User: The target is a bacterial DUF4160 domain-containing protein, and the binder is a nanobody.

Target sequence: MPTILNINGFRFVIWPSDHEPPHVHVFKGKGEAKVYIGSGEMAPSFVLIHDLTKREARQIWDIVAEHQNQLLNAWEGIHGNLDN

Starting nanobody: QVQLQESGGGLVQAGGSLRLSCVASGRSISDDAMVWFRQAPGKERKFVAAIGETVTRYAESVKGRFTISRDNAKNTVHLQMNSLKPEDTAVYYCHSLDFDTLEEYWGKGTQVTVSS

Folding the sequences together gives this model.
Amino acid sequence: MPTILNINGFRFVIWPSDHEPPHVHVFKGKGEAKVYIGSGEMAPSFVLIHDLTKREARQIWDIVAEHQNQLLNAWEGIHGNLDN
Amino acid sequence: QVQLQESGGGLVQAGGSLRLSCVASGRSISDDAMVWFRQAPGKERKFVAAIGETVTRYAESVKGRFTISRDNAKNTVHLQMNSLKPEDTAVYYCHSLDFDTLEEYWGKGTQVTVSS
Repeated sequence: MPTILNINGFRFVIWPSDHEPPHVHVFKGKGEAKVYIGSGEMAPSFVLIHDLTKREARQIWDIVAEHQNQLLNAWEGIHGNLDN
Repeated sequence: QVQLQESGGGLVQAGGSLRLSCVASGRSISDDAMVWFRQAPGKERKFVAAIGETVTRYAESVKGRFTISRDNAKNTVHLQMNSLKPEDTAVYYCHSLDFDTLEEYWGKGTQVTVSS
């Protein structure tokens, strides 16, 4: 399970079996979120949030937005060759 | 109940500036991600800019020209639009996502028209 980022106790994971659109799974304790990463043409957005506080969700959104290019690059590296 | 109200649109010549405001009522937006979208006639609604707590993102077509900001004390988000071009002509929509419930709220939009 490749952890892409570990920030403020949040683990950001991209699974090889995941499919478009590009997204990241986020874990902290029992908490979990799934976030569409977005792009230069789309802001990050939550798909689900479980057992996370409003403050934690806000932090996750900011981290995904700030690291958007890094997360997209990781997505491409894991799911690569979609471009040819 | 919960409402987002955009203002500040209008007609401006190319190269000009406008400042859009989005005032929320019925709930606080201080914990929300706030996003501006725009929709040109006959086109799909497109992302313009987003702001979380402190982090901002911009569509490539507006980078360096548009600035998103928020004033949580006034429950307001702004979009400062500089160096406007005719292709910026659109209805601009304010959008919020409630991180607690994942409910989305949309304003009714404000028209921006940029003449050449």

Where is the site?

Expert: It spans helical target residues from K54 to E66, strand residues F46 and I49, and a loop from S39 to P44. Numbering is sequential along each chain, rather than by an antibody scheme. All structures and binding effects here are computed, not observed. Each variant is built on and compared with the baseline, the best design so far.

User: What happens with E53L and R57A in the binder's CDR2?

Expert: E53 forms a salt bridge with target R58 and a backbone hydrogen bond to target D62, while R57 touches target A65 and hydrogen-bonds to target Q68. The pair is predicted to diminish binding sharply. No reliable pose emerges, so the loss of polar contacts is only a possible cause.

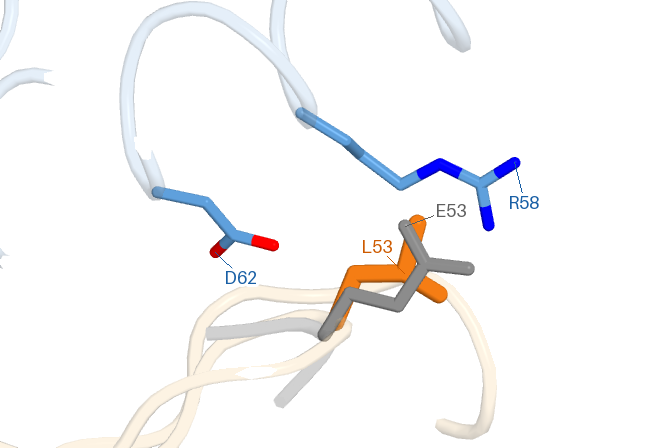
Binder E53L is shown by target R58 and D62, with the old side chain gray, the new one orange and target residues blue. These views use one predicted model apiece and draw its polar contacts as dashes; the description keeps to bonds found in a majority of the models.

User: What about V55A with D100E?

Expert: V55 in CDR2 rests against target D62, A65 and E66, and D100 in CDR3 against target K54. This variant is predicted to boost binding and becomes the baseline. A55 gains a backbone hydrogen bond to target D62, and E100 a salt bridge with target K54. A closer backbone approach, a longer acidic reach or both may be responsible.

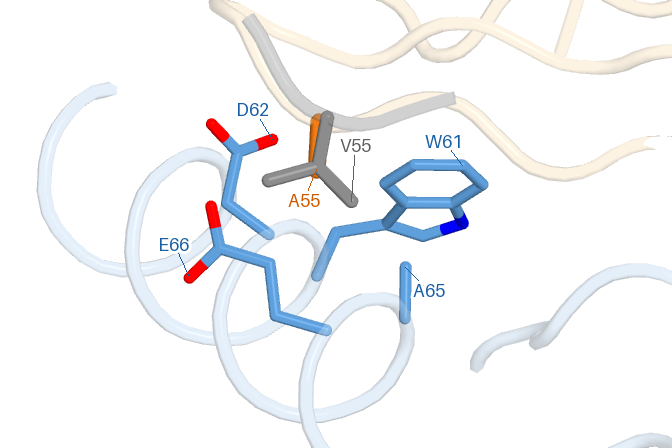
Binder V55A is shown with target W61, D62, A65 and E66.

User: And R57T alone?

Expert: This replaces the arginine that reaches target A65 and Q68. It is predicted to boost binding and is carried forward. T57 only grazes target P44, W61 and Q68, but the binder's framework residue E60 gains a backbone-to-backbone hydrogen bond with target G40. The shorter side chain may let the nanobody settle against that loop.

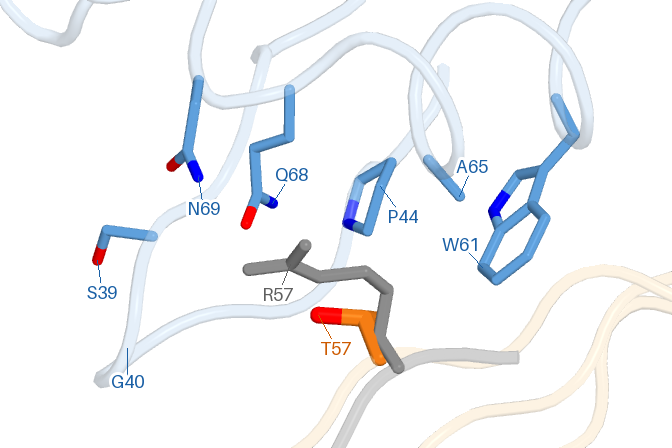
Binder R57T is shown amid target G40, P44, W61, A65 and Q68.

User: How do E53D and T57A fare?

Expert: E53 pairs with target R58, and T57 makes those light contacts. Changing both is predicted to diminish binding. D53 keeps the salt bridge, but binder A57 has no lasting contact, and binder D31 stops packing against target R58. Lost packing may explain the decline.

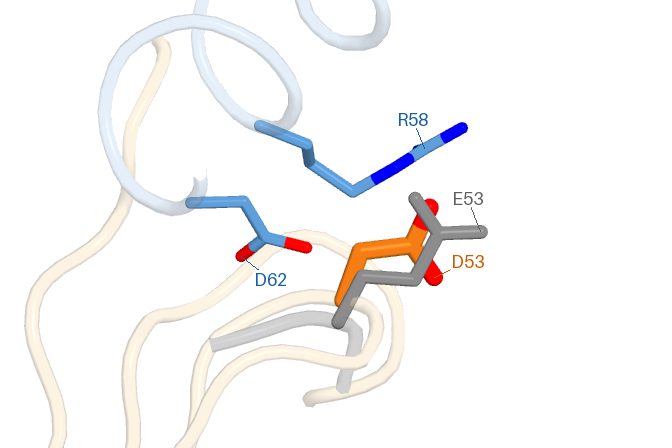
Binder E53D is shown beside target R58 and D62.

User: What do A55V and T57L do?

Expert: A55 contacts target D62 and E66, while T57 skims target P44, W61 and Q68. The variant is predicted to diminish binding. Both new residues touch target A65, and L57 meets target P44, yet the backbone hydrogen bonds from binder 55 to target D62 and from binder E60 to target G40 disappear. Extra bulk plausibly holds the partners apart.

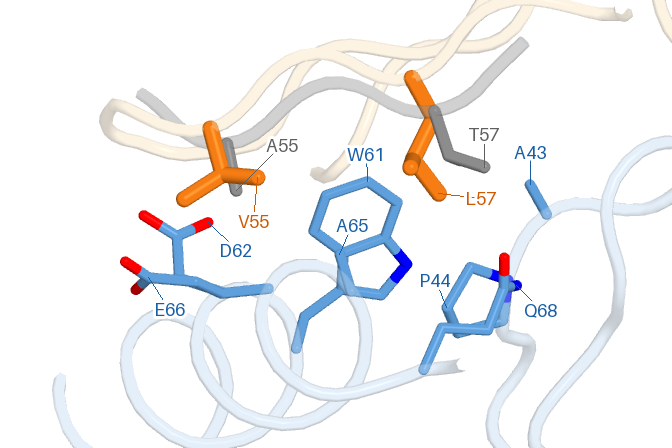
Binder A55V and T57L are shown with target P44, D62, A65 and E66.

User: What about D31K in CDR1?

Expert: D31 lies against target K54 and R58, forming a salt bridge with the latter. Lysine is predicted to diminish binding greatly. It puts a positive charge beside target R58, and the backbone hydrogen bonds from binder A55 and E60 are lost. Repulsion probably unsettles the wider interface.

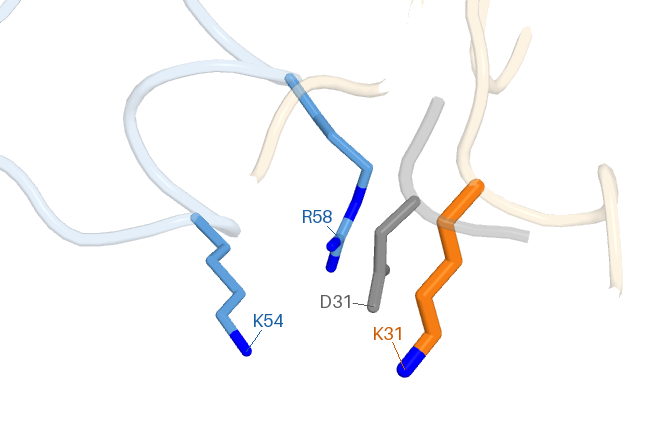
Binder D31K is shown near target K54 and R58.

User: And A33T with T54V?

Expert: A33 in CDR1 touches target W61, and T54 in CDR2 hydrogen-bonds to target D62 through both backbone and side chain. Binding is predicted to stay about the same, so the baseline stands. T33 still meets target W61, though binder F99 no longer does, and V54 keeps only the backbone bond. The hydroxyl of T54 may be dispensable, unless T33 compensates.

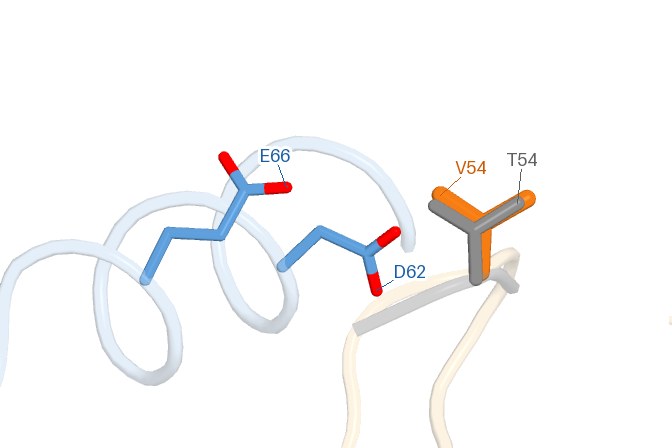
Binder T54V is shown with target D62 and E66.

User: What does E53D do by itself?

Expert: E53 pairs with target R58 and sits near the like charge of target D62. Shortening it is predicted to leave binding essentially unchanged, and it is not adopted. D53 preserves the salt bridge and backbone hydrogen bond. This suggests that the earlier E53D and T57A variant suffers from T57A, alone or in combination.

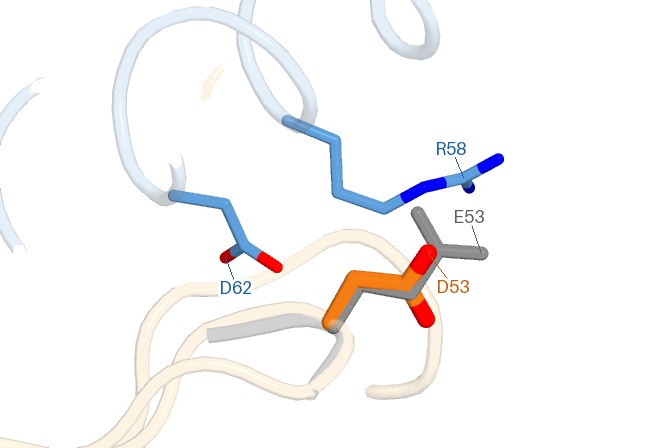
Binder E53D is shown next to target R58 and D62.

User: What comes of G52H with L97D?

Expert: G52 in CDR2 makes faint contact with target W61 and D62, as L97 in CDR3 does with target F46. These substitutions are predicted to diminish binding steeply, and no dependable pose results. Histidine may not fit where glycine sits, or aspartate may be costly to bury beside an aromatic ring, but their effects cannot be separated.

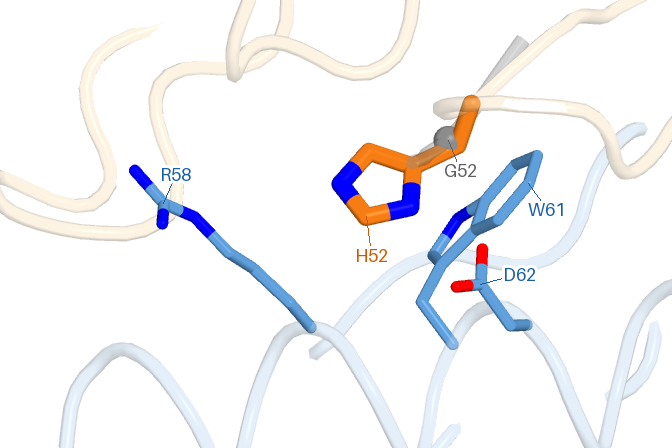
Binder G52H is shown with target R58, W61 and D62.

User: What if D31E, E53D and T57A come together?

Expert: D31 and E53 both form salt bridges with target R58, while T57 brushes the target lightly. Together the substitutions are predicted to diminish binding severely. E31 bridges to target K54 and R58, D53 keeps its salt bridge, and binder A57 again lacks a stable contact. These contacts do not explain so large a drop.

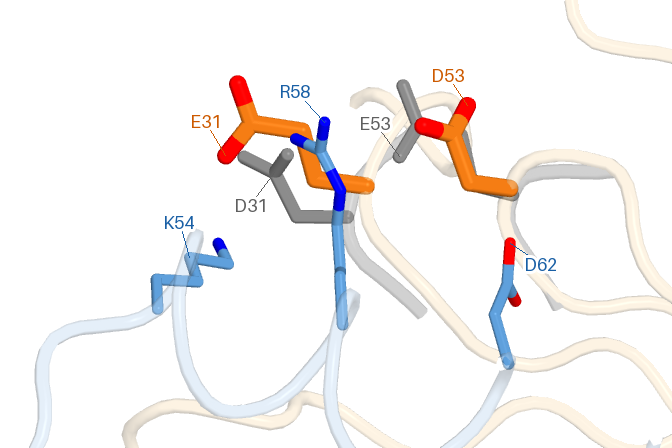
Binder D31E and E53D are shown beside target K54, R58 and D62.

User: How about G52T, D98R and L102V?

Expert: G52 lies near target W61 and D62. In CDR3, D98 just reaches target K54, and L102 rests on target I49. This combination is predicted to diminish binding by a wide margin. With no trustworthy pose, the causes are conjecture: crowding at binder 52, repulsion between the new arginine and target K54, or reduced hydrophobic contact from the shorter valine.

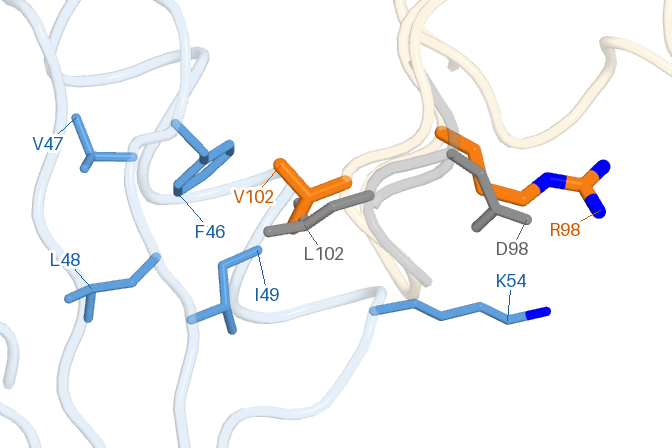
Binder L102V and D98R are shown with target F46, I49 and K54.

User: And D31N, I51D and T57N?

Expert: D31 pairs with target R58, while I51 and T57 in CDR2 both graze target W61. Replacing all three is predicted to diminish binding greatly, and the nanobody's placement becomes uncertain. Asparagine at 31 lacks the charge for a salt bridge, and aspartate at 51 may disturb the hydrophobic packing that usually supports CDR2. No single substitution can be blamed.

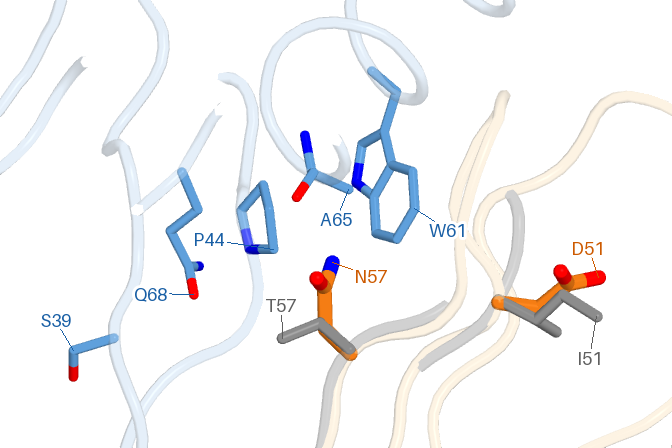
Binder T57N and I51D are laid onto the earlier design's pose, near target P44, W61, A65 and Q68.

User: What happens with D31E, A33L and L97M?

Expert: D31 touches target K54 and R58 but bridges only to R58, A33 meets target W61, and L97 skims target F46. The variant is predicted to boost binding, and all three substitutions enter the baseline. E31 forms salt bridges with both basic residues, although binder E100 loses its own with target K54. L33 lies against target W61, and M97 stays in light contact with target F46. Longer acidic reach or fuller coverage of the tryptophan could help, but neither is isolated, and D31E also appears in an earlier variant with much weaker predicted binding.

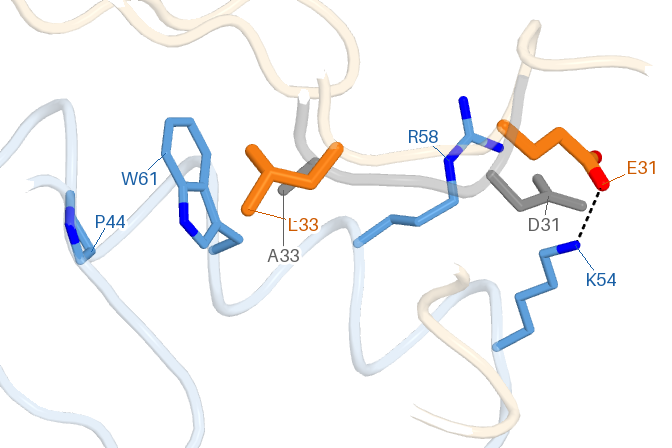
Binder D31E and A33L are shown with target P44, K54, R58 and W61.

User: How do A59H and D98W fare?

Expert: A59 in CDR2 brushes target G40, and in this baseline D98 forms a salt bridge with target K54. The pair is predicted to diminish binding. H59 leans on target E41 and binder E60 on target G40, but W98 finds no lasting partner, and binder E53 stops packing against target R58. Losing the salt bridge may outweigh the added loop contacts.

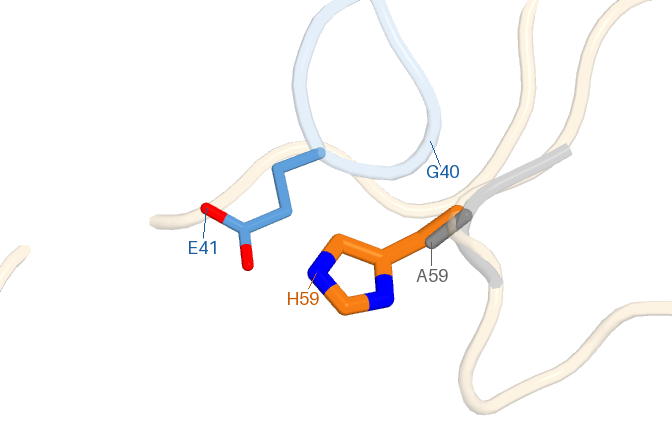
Binder A59H is shown beside target G40 and E41.

User: What about L33Q with T54R?

Expert: L33 sits against target W61, and T54 hydrogen-bonds to target D62. Substituting both is predicted to diminish binding. Q33 still touches target W61 and adds a hydrogen bond to the backbone of target P44. R54 keeps only the backbone bond to target D62, with no salt bridge despite their opposite charges. A polar amide may suit the tryptophan less well than leucine, or arginine may be too bulky here.

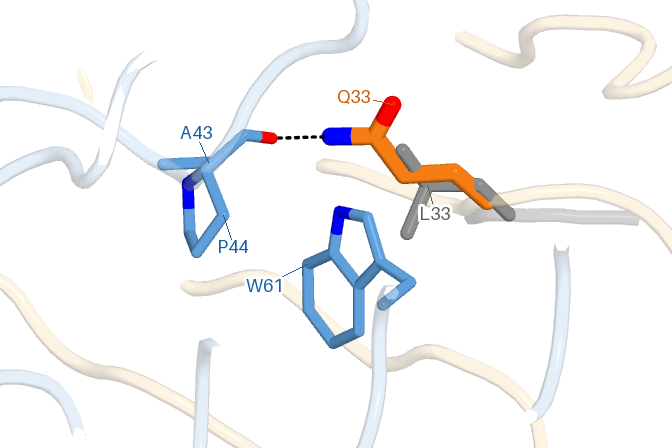
Binder L33Q is shown with target A43, P44 and W61.

User: And E53D on this baseline?

Expert: Here E53 rests against target R58 and makes a backbone hydrogen bond to target D62. Predicted binding holds roughly level, so the baseline stays. D53 adds a salt bridge with target R58 but remains near the negative charge of target D62. Either acid seems to serve.

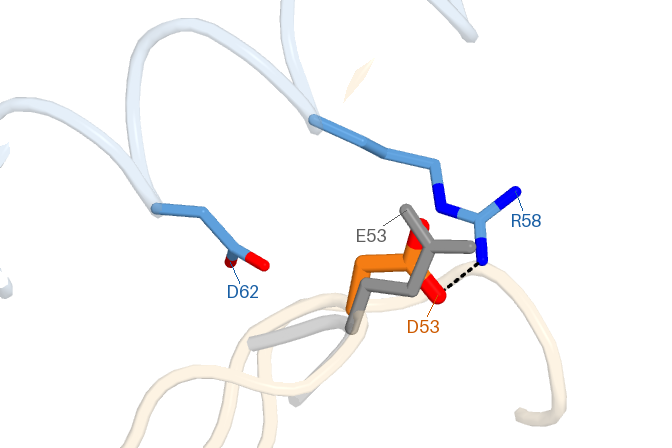
Binder E53D is shown near target R58 and D62.

User: Which design is best overall?

Expert: It carries D31E, A33L, V55A, R57T, L97M and D100E. Together they are predicted to boost binding greatly over the starting nanobody, and the interface is modelled with confidence.

Final nanobody: QVQLQESGGGLVQAGGSLRLSCVASGRSISEDLMVWFRQAPGKERKFVAAIGETATTYAESVKGRFTISRDNAKNTVHLQMNSLKPEDTAVYYCHSMDFETLEEYWGKGTQVTVSS

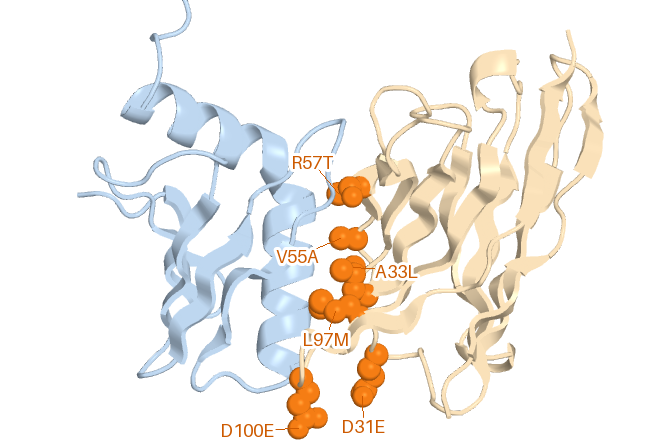
The whole final complex is shown with the target pale blue, the binder pale orange and the side chains that differ from the start as orange spheres.

User: What does this target want from a binder?

Expert: The predictions favor acidic side chains around target K54 and R58, supplied by binder positions 31, 53, 98 and 100. They also favor hydrophobic cover: binder L33, A50 and F99 against target W61, binder F99 and L102 over the target's F46 and I49 patch, and framework F47 along target E41 to A43.

In CDR2, compact residues appear to work best. Alanine at 55 and threonine at 57 accompany backbone hydrogen bonds from binder 53 through 55 to target D62, and from binder E60 to target G40.

The clearest thing to avoid is a positive charge at binder 31. With less certainty, because the substitutions come in combinations, the predictions also disfavor removing the acid at 53 or 98, enlarging G52, placing aspartate at 51 or 97, pairing Q33 with R54, and exchanging T57 for alanine, leucine or asparagine.